# Changing an antibody against the Intersectin-1 PH domain

The surface this antibody Fv covers on the PH domain of human Intersectin-1 has two parts. The heavy chain meets exposed hydrophobic side chains beside an aspartate, while acidic light-chain loops face a cluster of lysines and an arginine. All structures and binding outcomes here are computed predictions, with no measurements behind them.

Target: KFLHSGKLYKAKSNKELYGFLFNDFLLLTQITKPLGSSGTDKVFSPKSNLQYKMYKTPIFLNEVLVKLPTDPSGDEPIFHISHIDRVYTLRAESINERTAWVQKIKAASE

Starting antibody: VH: EVQLVESGGGLVQPGGSLRLSCAASGFTFSNATMNWVRQAPGKGLEWVGQIKSKLYFSTTHYAESVKGRFTISRDDSKNSLYLQMNSLKTEDTAVYYCARIDKLLPPGLYWGQGTTVTVSS VL: DIVMTQTPLSLSVTPGQPASISCKSSQSDDDDIDDDDLNWVLQKPGQSPQRLIYELDDRDSGVPDRFSGSGSGTDFTLKISRVEAEDVGVYYCMQDDDRWTFGQGTKLEIK

Predicted structure:
Amino acid sequence: KFLHSGKLYKAKSNKELYGFLFNDFLLLTQITKPLGSSGTDKVFSPKSNLQYKMYKTPIFLNEVLVKLPTDPSGDEPIFHISHIDRVYTLRAESINERTAWVQKIKAASE
Amino acid sequence: EVQLVESGGGLVQPGGSLRLSCAASGFTFSNATMNWVRQAPGKGLEWVGQIKSKLYFSTTHYAESVKGRFTISRDDSKNSLYLQMNSLKTEDTAVYYCARIDKLLPPGLYWGQGTTVTVSS
Amino acid sequence: DIVMTQTPLSLSVTPGQPASISCKSSQSDDDDIDDDDLNWVLQKPGQSPQRLIYELDDRDSGVPDRFSGSGSGTDFTLKISRVEAEDVGVYYCMQDDDRWTFGQGTKLEIK
Repeated sequence: KFLHSGKLYKAKSNKELYGFLFNDFLLLTQITKPLGSSGTDKVFSPKSNLQYKMYKTPIFLNEVLVKLPTDPSGDEPIFHISHIDRVYTLRAESINERTAWVQKIKAASE
Repeated sequence: EVQLVESGGGLVQPGGSLRLSCAASGFTFSNATMNWVRQAPGKGLEWVGQIKSKLYFSTTHYAESVKGRFTISRDDSKNSLYLQMNSLKTEDTAVYYCARIDKLLPPGLYWGQGTTVTVSS
Repeated sequence: DIVMTQTPLSLSVTPGQPASISCKSSQSDDDDIDDDDLNWVLQKPGQSPQRLIYELDDRDSGVPDRFSGSGSGTDFTLKISRVEAEDVGVYYCMQDDDRWTFGQGTKLEIK
């Protein structure tokens, strides 16, 4: 069951990701666009032409802890997803979106 | 503290078989993806293969050079990783390392001391 | 499969001089190695490999600040600002995205 999606960024490299949250896993992806027009840029990029490439294998939520940084009052909307033996350090587009991501991931991992 | 100890190396003839073991401690072994890496004499490091954690169904992946001949397995109750090597060739002569990467905070890359396999007539 | 190509394969450096090692990943249409998965490993003579740099540019514990990593996309660099005698060994770039890939190694020697 789909729960939430949106842009996320790797906090260090600033790599742009697109997250899809389901009730049992989180999928992190990268948006790809075809470069079809040589010498001219199209103003329109219909969403139906976008493709998503998997960034990493799915993050199964039954083994996830979501954490805020030590100083949650900082102005960067960063959060951590600790899964098995890897931590994903991610930046949301805003503090409100970080709150939404953290709350929804926590709820889904229960 | 994390420890990885390889064993089972030795001298074996071409076409023979050998089984390597890696004893792990200091971390939750059942949660870890474990890797085998080898180094032939005077050569660089070569990834051999991996076995994922139980959450990912302990699926295995292998370098093309060993696929079909080597099998990686694990026994989480014994905190042990295994490499079964069959149809050995002289080019399999190497030091074999058990290795693990941990991307927690702080992250770590852990190696054993290695065990030497010599394939020679 | 990704191939990582190091240059040079061998360096001979006067002590106190800088050194630079390049690592480039192979590509087809979709060629980004995750910068966060890029490591540099040093194998000193007679020893097991030890990590120097993780996540592109973070130094491992105890690694002197004369070592630095950088890069993006498919091009990565390890720099040693002032080479010392203890820096002798073989340096590997390594990515650990699911399947591991090592470069061929760069042997650093003292002139």

Numbering is sequential along each chain. Each variant is made from, and compared with, the incumbent, meaning the best design so far.

## Heavy-chain K103Y + light-chain D58S

Heavy-chain K103 makes backbone hydrogen bonds with target D85 and V87 and lies against R86, while light-chain D58 salt-bridges target K12. What do tyrosine and serine do?

Predicted binding is stronger, and this becomes the incumbent. The pose shifts: Y103 lies along target D85, R86 and V87 and bonds backbone to backbone with I84, while S58 hydrogen-bonds to target K12. Removing a positive charge beside the target's arginine may help, though neither change is isolated.

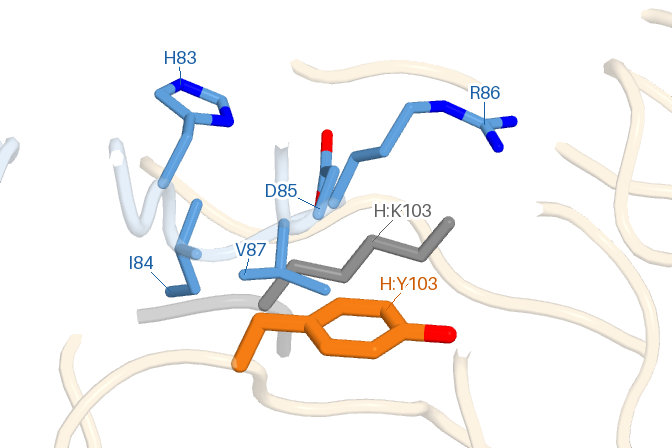
Heavy-chain K103Y beside target I84 to V87, with the old side chain gray, the new one orange and target residues blue. Throughout, dashed lines are the polar contacts of just the one model drawn; the discussion ignores those that don't recur across predictions.

## Light-chain D36T

What happens when threonine replaces light-chain D36, which salt-bridges target K10 and touches K12?

Predicted binding is about the same, so the incumbent stays. Threonine hydrogen-bonds to target K10, Y55 and R86 and touches Y88, perhaps compensating for the lost charge pair.

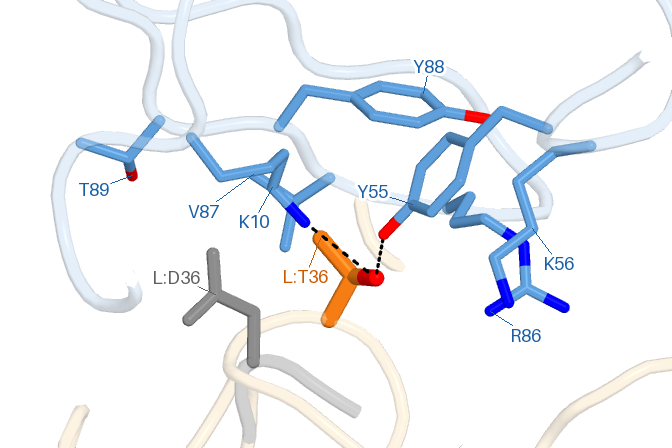
Light-chain D36T with target K10, Y55, R86 and Y88.

## Heavy-chain D102T

Heavy-chain D102 only grazes target I84. How does threonine fare?

The change is predicted to impair binding and is dropped. Threonine gains a hydrogen bond to the backbone of target I84, so its own contacts do not explain the result.

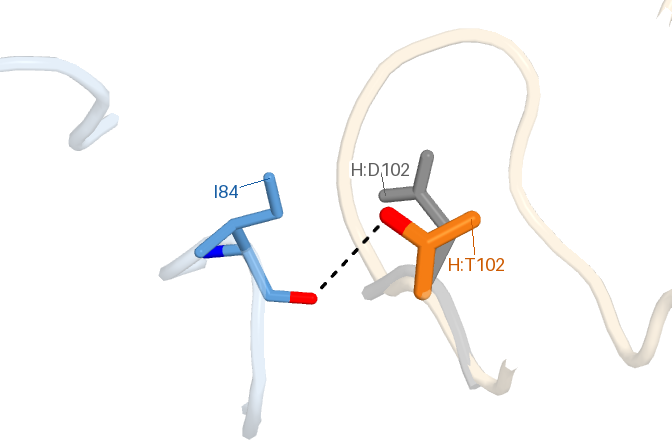
Heavy-chain D102T beside target I84.

## Heavy-chain L55I + D102Y + light-chain D36K

Heavy-chain L55 rests on target F60, heavy-chain D102 brushes target I84, and light-chain D36 pairs with target K10. What if they become isoleucine, tyrosine and lysine?

Predicted binding hardly moves, and the incumbent stands. Isoleucine keeps the F60 contact, tyrosine settles against I84, and lysine forfeits the salt bridge. Gains and losses may cancel.

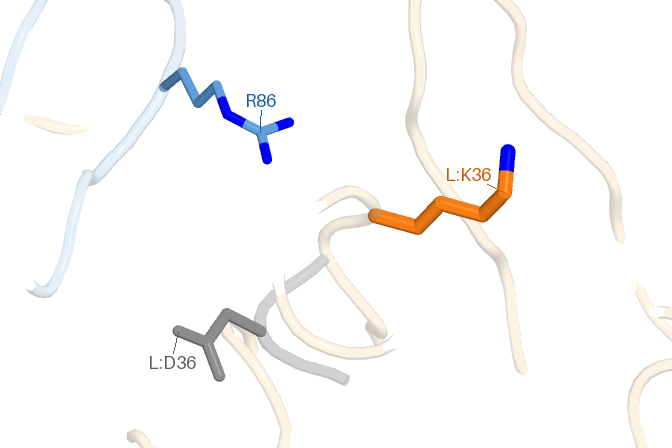
Light-chain D36K near target R86.

## Heavy-chain T33H + Y103W

Heavy-chain T33 hydrogen-bonds to target D85, and heavy-chain Y103 lies along target I84 to V87. How do the larger histidine and tryptophan compare?

This variant is predicted to bind more weakly and is set aside. Both new rings touch the target, and tryptophan bonds to target S82 and D85. Losing threonine's hydrogen bond and the backbone pairing with target I84 may outweigh that.

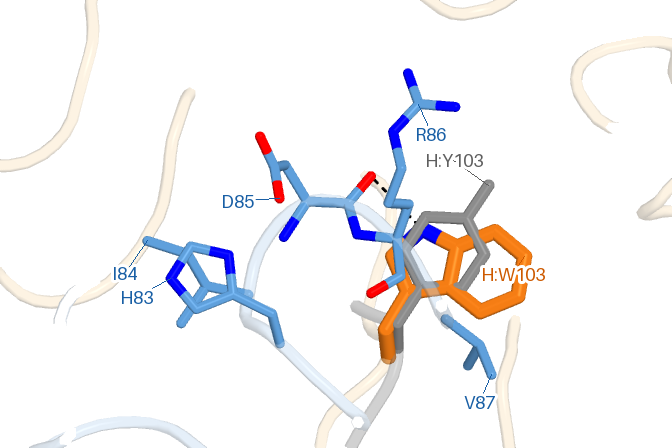
Heavy-chain Y103W with target H83 to V87.

## Heavy-chain I101E + light-chain D29E + D35Y

Heavy-chain I101 skims target I84, light-chain D29 has no lasting contact, and light-chain D35 touches target S13. What comes of two glutamates and a tyrosine?

The variant is predicted to bind more tightly, and all three changes carry forward. Y35 adds a hydrogen bond to the backbone of target K12, and light-chain D32 now salt-bridges target K53. The glutamates make little or no contact, but credit cannot be assigned to one change.

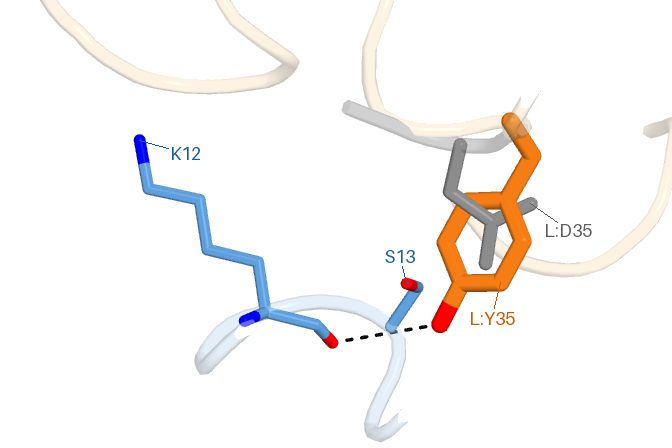
Light-chain D35Y beside target K12 and S13.

## Light-chain D32Y + E55F + D96Q

These acids salt-bridge target K53, K12 and R86 respectively, and light-chain E55 also hydrogen-bonds to target T89. What if all three become neutral?

Predicted binding is much weaker, so the incumbent remains. The pose shifts and all three bridges vanish, along with the T89 bonds. Tyrosine's new contact with target K15 is probably a poor substitute for matching this surface's charge.

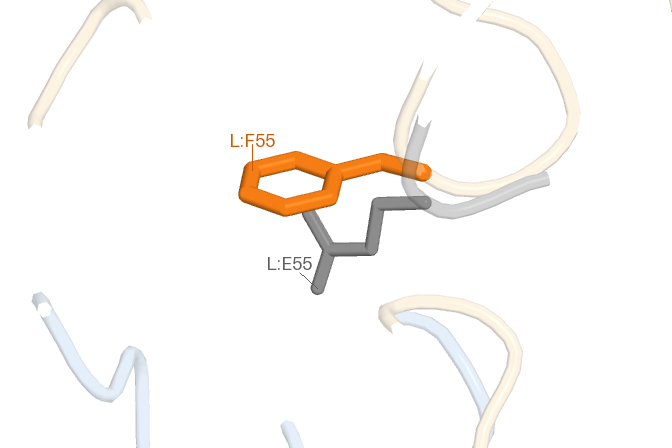
Light-chain E55F, with no target residue close enough to draw.

## Heavy-chain A32F + light-chain E55G

Heavy-chain A32 scarcely reaches target I84 and D85, whereas light-chain E55 engages target K12, V87 and T89. What follows from enlarging one side chain and removing the other?

The pair is predicted to impair binding and is not kept. Phenylalanine leans on I84, but glycine retains only a backbone bond to K12. The missing glutamate contacts are the likely cost.

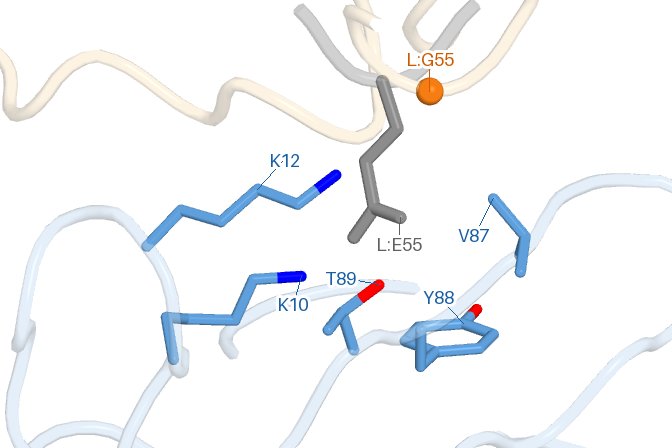
Light-chain E55G with target K12, V87 and T89.

## Heavy-chain T28H + light-chain D34M

Heavy-chain T28 grazes target E63, while light-chain D34 salt-bridges target K10 and hydrogen-bonds to S13 and Y55. How do histidine and methionine fare?

Predicted binding is weaker, and neither is retained. Histidine stays peripheral and methionine finds no stable contact, which points to the loss of aspartate's polar network.

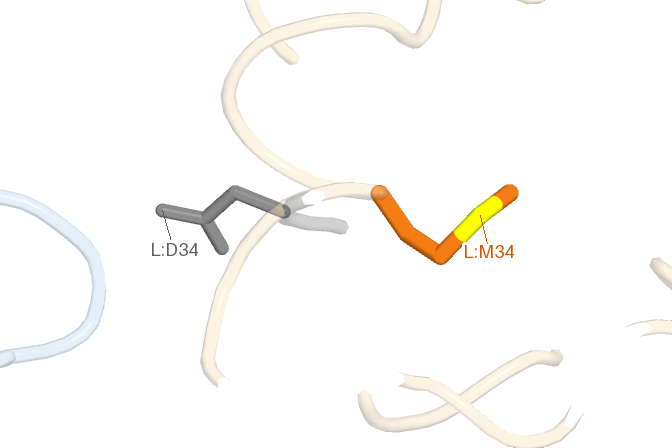
Light-chain D34M, with no target residue within drawing range.

## Light-chain D34V + D37Q + D97Y

The first of these aspartates pairs with target K10, the second with K56 and R86, and the third with K56. What do valine, glutamine and tyrosine bring?

This variant is predicted to bind far more weakly and is discarded. Valine disengages and glutamine makes only glancing contacts. Tyrosine hydrogen-bonds with target Y55, K56 and R86, apparently too little to replace the salt bridges.

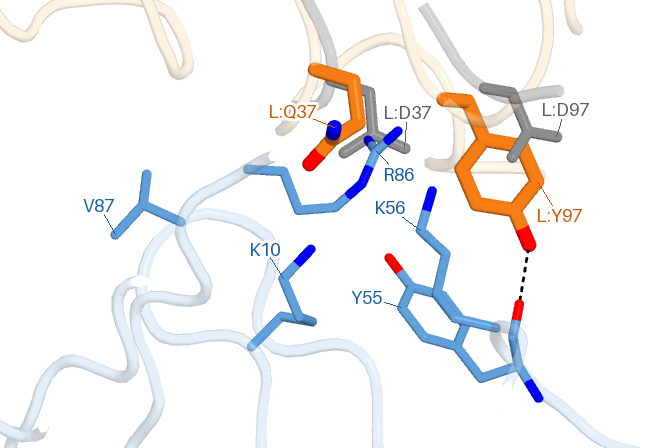
Light-chain D37Q + D97Y with target K10, Y55, K56 and R86.

## Heavy-chain D102T on the current incumbent

Heavy-chain D102 still just brushes target I84, but now follows a glutamate. What does threonine do in this setting?

Predicted binding is again weaker, so aspartate stays. Threonine touches and hydrogen-bonds to I84, while light-chain D96 loses its bridge to target R86. The aspartate may matter indirectly, through loop shape or charge.

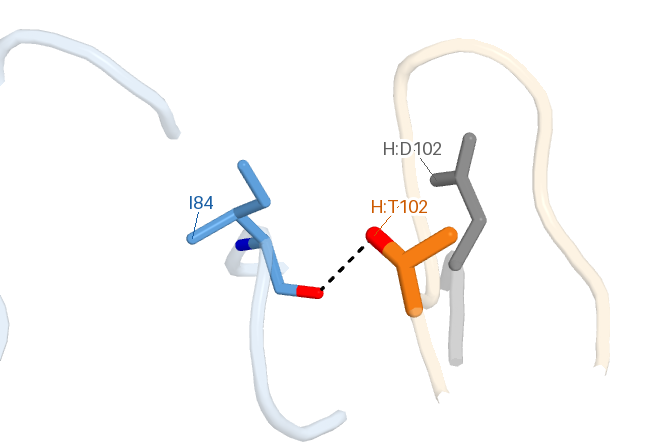
Heavy-chain D102T next to target I84.

## Light-chain Y35S + D37E

Light-chain Y35 contacts target K12 and S13, and light-chain D37 bridges to target K56 and R86. What if the first shrinks and the second lengthens?

Predicted binding is essentially unchanged, and the incumbent is kept. Serine loses the K12 bond, while glutamate preserves both bridges and adds a hydrogen bond to target Y55. Either the ring is dispensable or that gain offsets it.

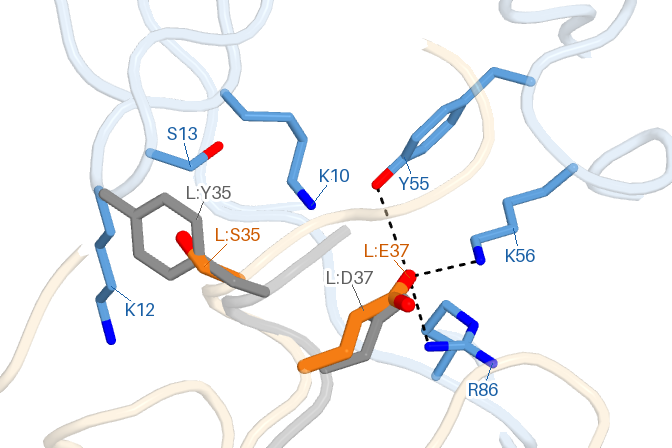
Light-chain Y35S + D37E with target K12, S13, Y55, K56 and R86.

## Heavy-chain E101I + D102T + light-chain Y35D

Heavy-chain E101 and D102 skim target I84, and light-chain Y35 bonds to the backbone of target K12. What happens when two reversions accompany the threonine?

Together they are predicted to impair binding greatly and are dropped. Threonine again bonds to I84, but the K12 bond disappears, and light-chain D34 loses its bridge to target K10. The penalty exceeds that of D102T alone, suggesting that at least one reversion also hurts.

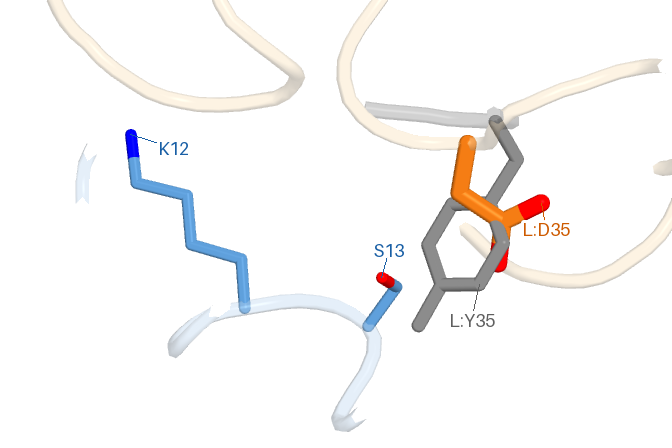
Light-chain Y35D beside target K12 and S13.

## Light-chain E55H + D97W

Light-chain E55 and D97 salt-bridge target K12 and K56 respectively. How do aromatic rings compare?

Predicted binding is far weaker, leaving the incumbent in place. Both new residues bond to those lysines through their backbones, and histidine contacts target V87, but the bridges are gone. Negative charge again seems to matter more than bulk.

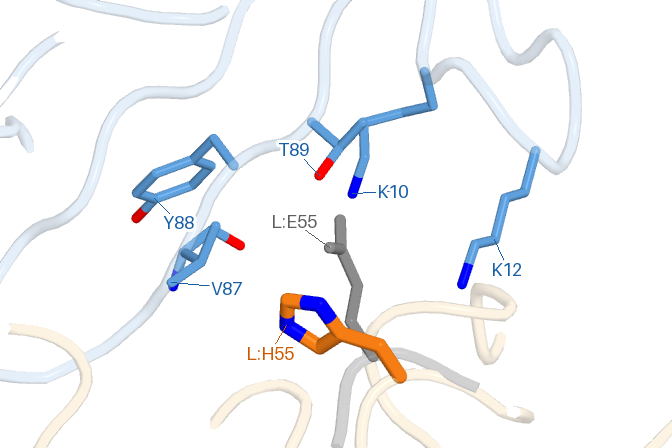
Light-chain E55H with target K12, V87 and T89.

## Heavy-chain L105R

What does arginine do in place of heavy-chain L105, which rests against target L65?

The variant is predicted to bind much more weakly, so leucine stays. No reliable pose emerges, leaving the new contacts unknown. A long, charged side chain may be hard to accommodate at this hydrophobic spot.

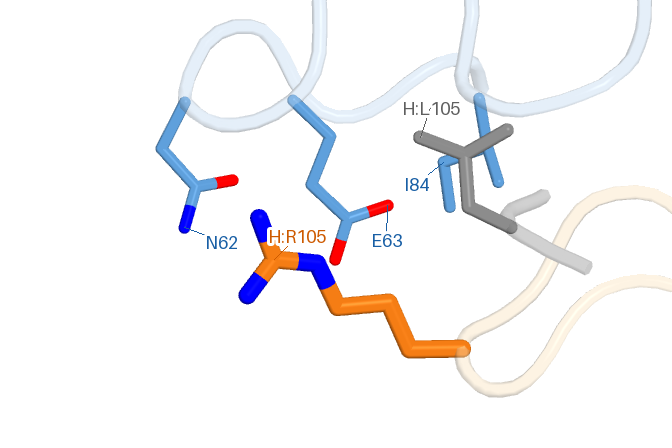
Heavy-chain L105R with target N62, E63 and I84.

## Heavy-chain P106K

Heavy-chain P106 has no persistent contact with the target. What happens with lysine there?

The change is predicted to improve binding and joins the incumbent. Lysine makes no lasting contact either, but heavy-chain D102, Y103 and L105 all close in on target I84. Removing proline's constraint may let the loop fit better.

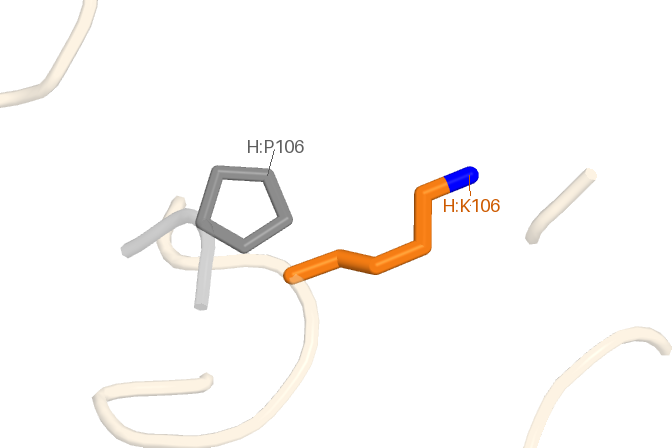
Heavy-chain P106K, with no target residue near enough to show.

## Heavy-chain Y103I

Heavy-chain Y103 covers target I84 to V87 and pairs with the I84 backbone. How does isoleucine compare?

Predicted binding is much weaker, and tyrosine is retained. Isoleucine still touches target D85, R86 and V87 but loses both contacts with I84. Its short, branched shape may suit this loop conformation poorly.

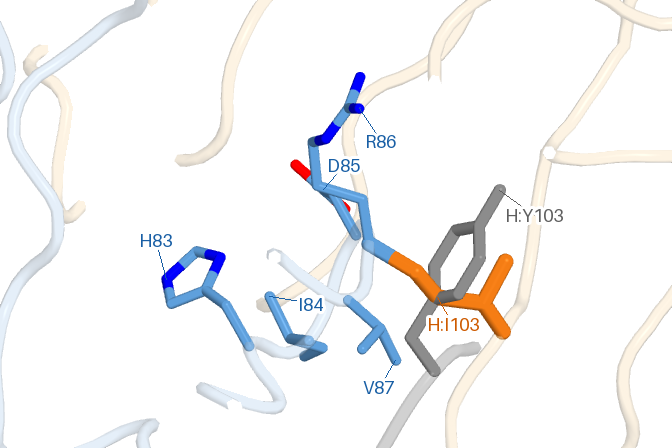
Heavy-chain Y103I beside target H83 to V87.

## The resulting design

The best design carries heavy-chain I101E + K103Y + P106K and light-chain D29E + D35Y + D58S. It is predicted to bind much more tightly than the starting antibody.

Final antibody: VH: EVQLVESGGGLVQPGGSLRLSCAASGFTFSNATMNWVRQAPGKGLEWVGQIKSKLYFSTTHYAESVKGRFTISRDDSKNSLYLQMNSLKTEDTAVYYCAREDYLLKPGLYWGQGTTVTVSS VL: DIVMTQTPLSLSVTPGQPASISCKSSQSEDDDIDYDDLNWVLQKPGQSPQRLIYELDSRDSGVPDRFSGSGSGTDFTLKISRVEAEDVGVYYCMQDDDRWTFGQGTKLEIK

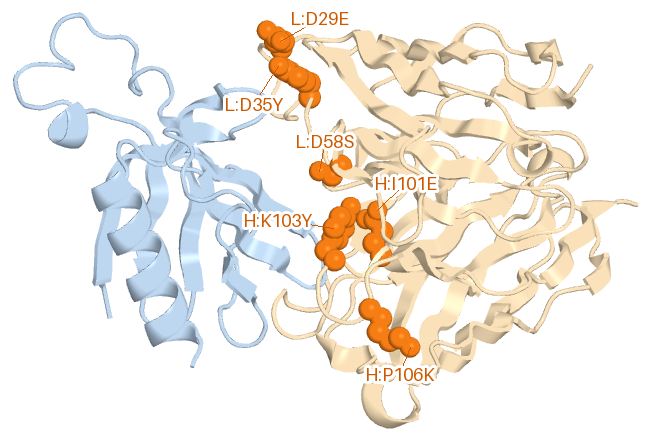
The final complex, with the target pale blue, the antibody pale orange and side chains that differ from the start as orange spheres.

## What does this target want from a binder?

The predictions favor acidic side chains facing target K10, K12, K56 and R86, particularly at light-chain 34, 37, 55 and 97, and possibly 96. Every variant that neutralizes any of these has weaker predicted binding, although each includes other changes. Not every acid is needed: light-chain 36 tolerates threonine, and the best design has tyrosine at 35 and serine at 58.

Around target I84, the predictions favor close fit and hydrogen bonding. Tyrosine is the best residue tried at heavy-chain 103, alongside aspartate at 102, leucines at 104 and 105, and lysine rather than proline at 106. Heavy-chain T33 bonds to target D85, while heavy-chain L55 and Y56 cover target F60.

They argue against arginine at heavy-chain 105, isoleucine at 103 and threonine at 102, and against trading the central light-chain salt bridges for hydrophobic bulk.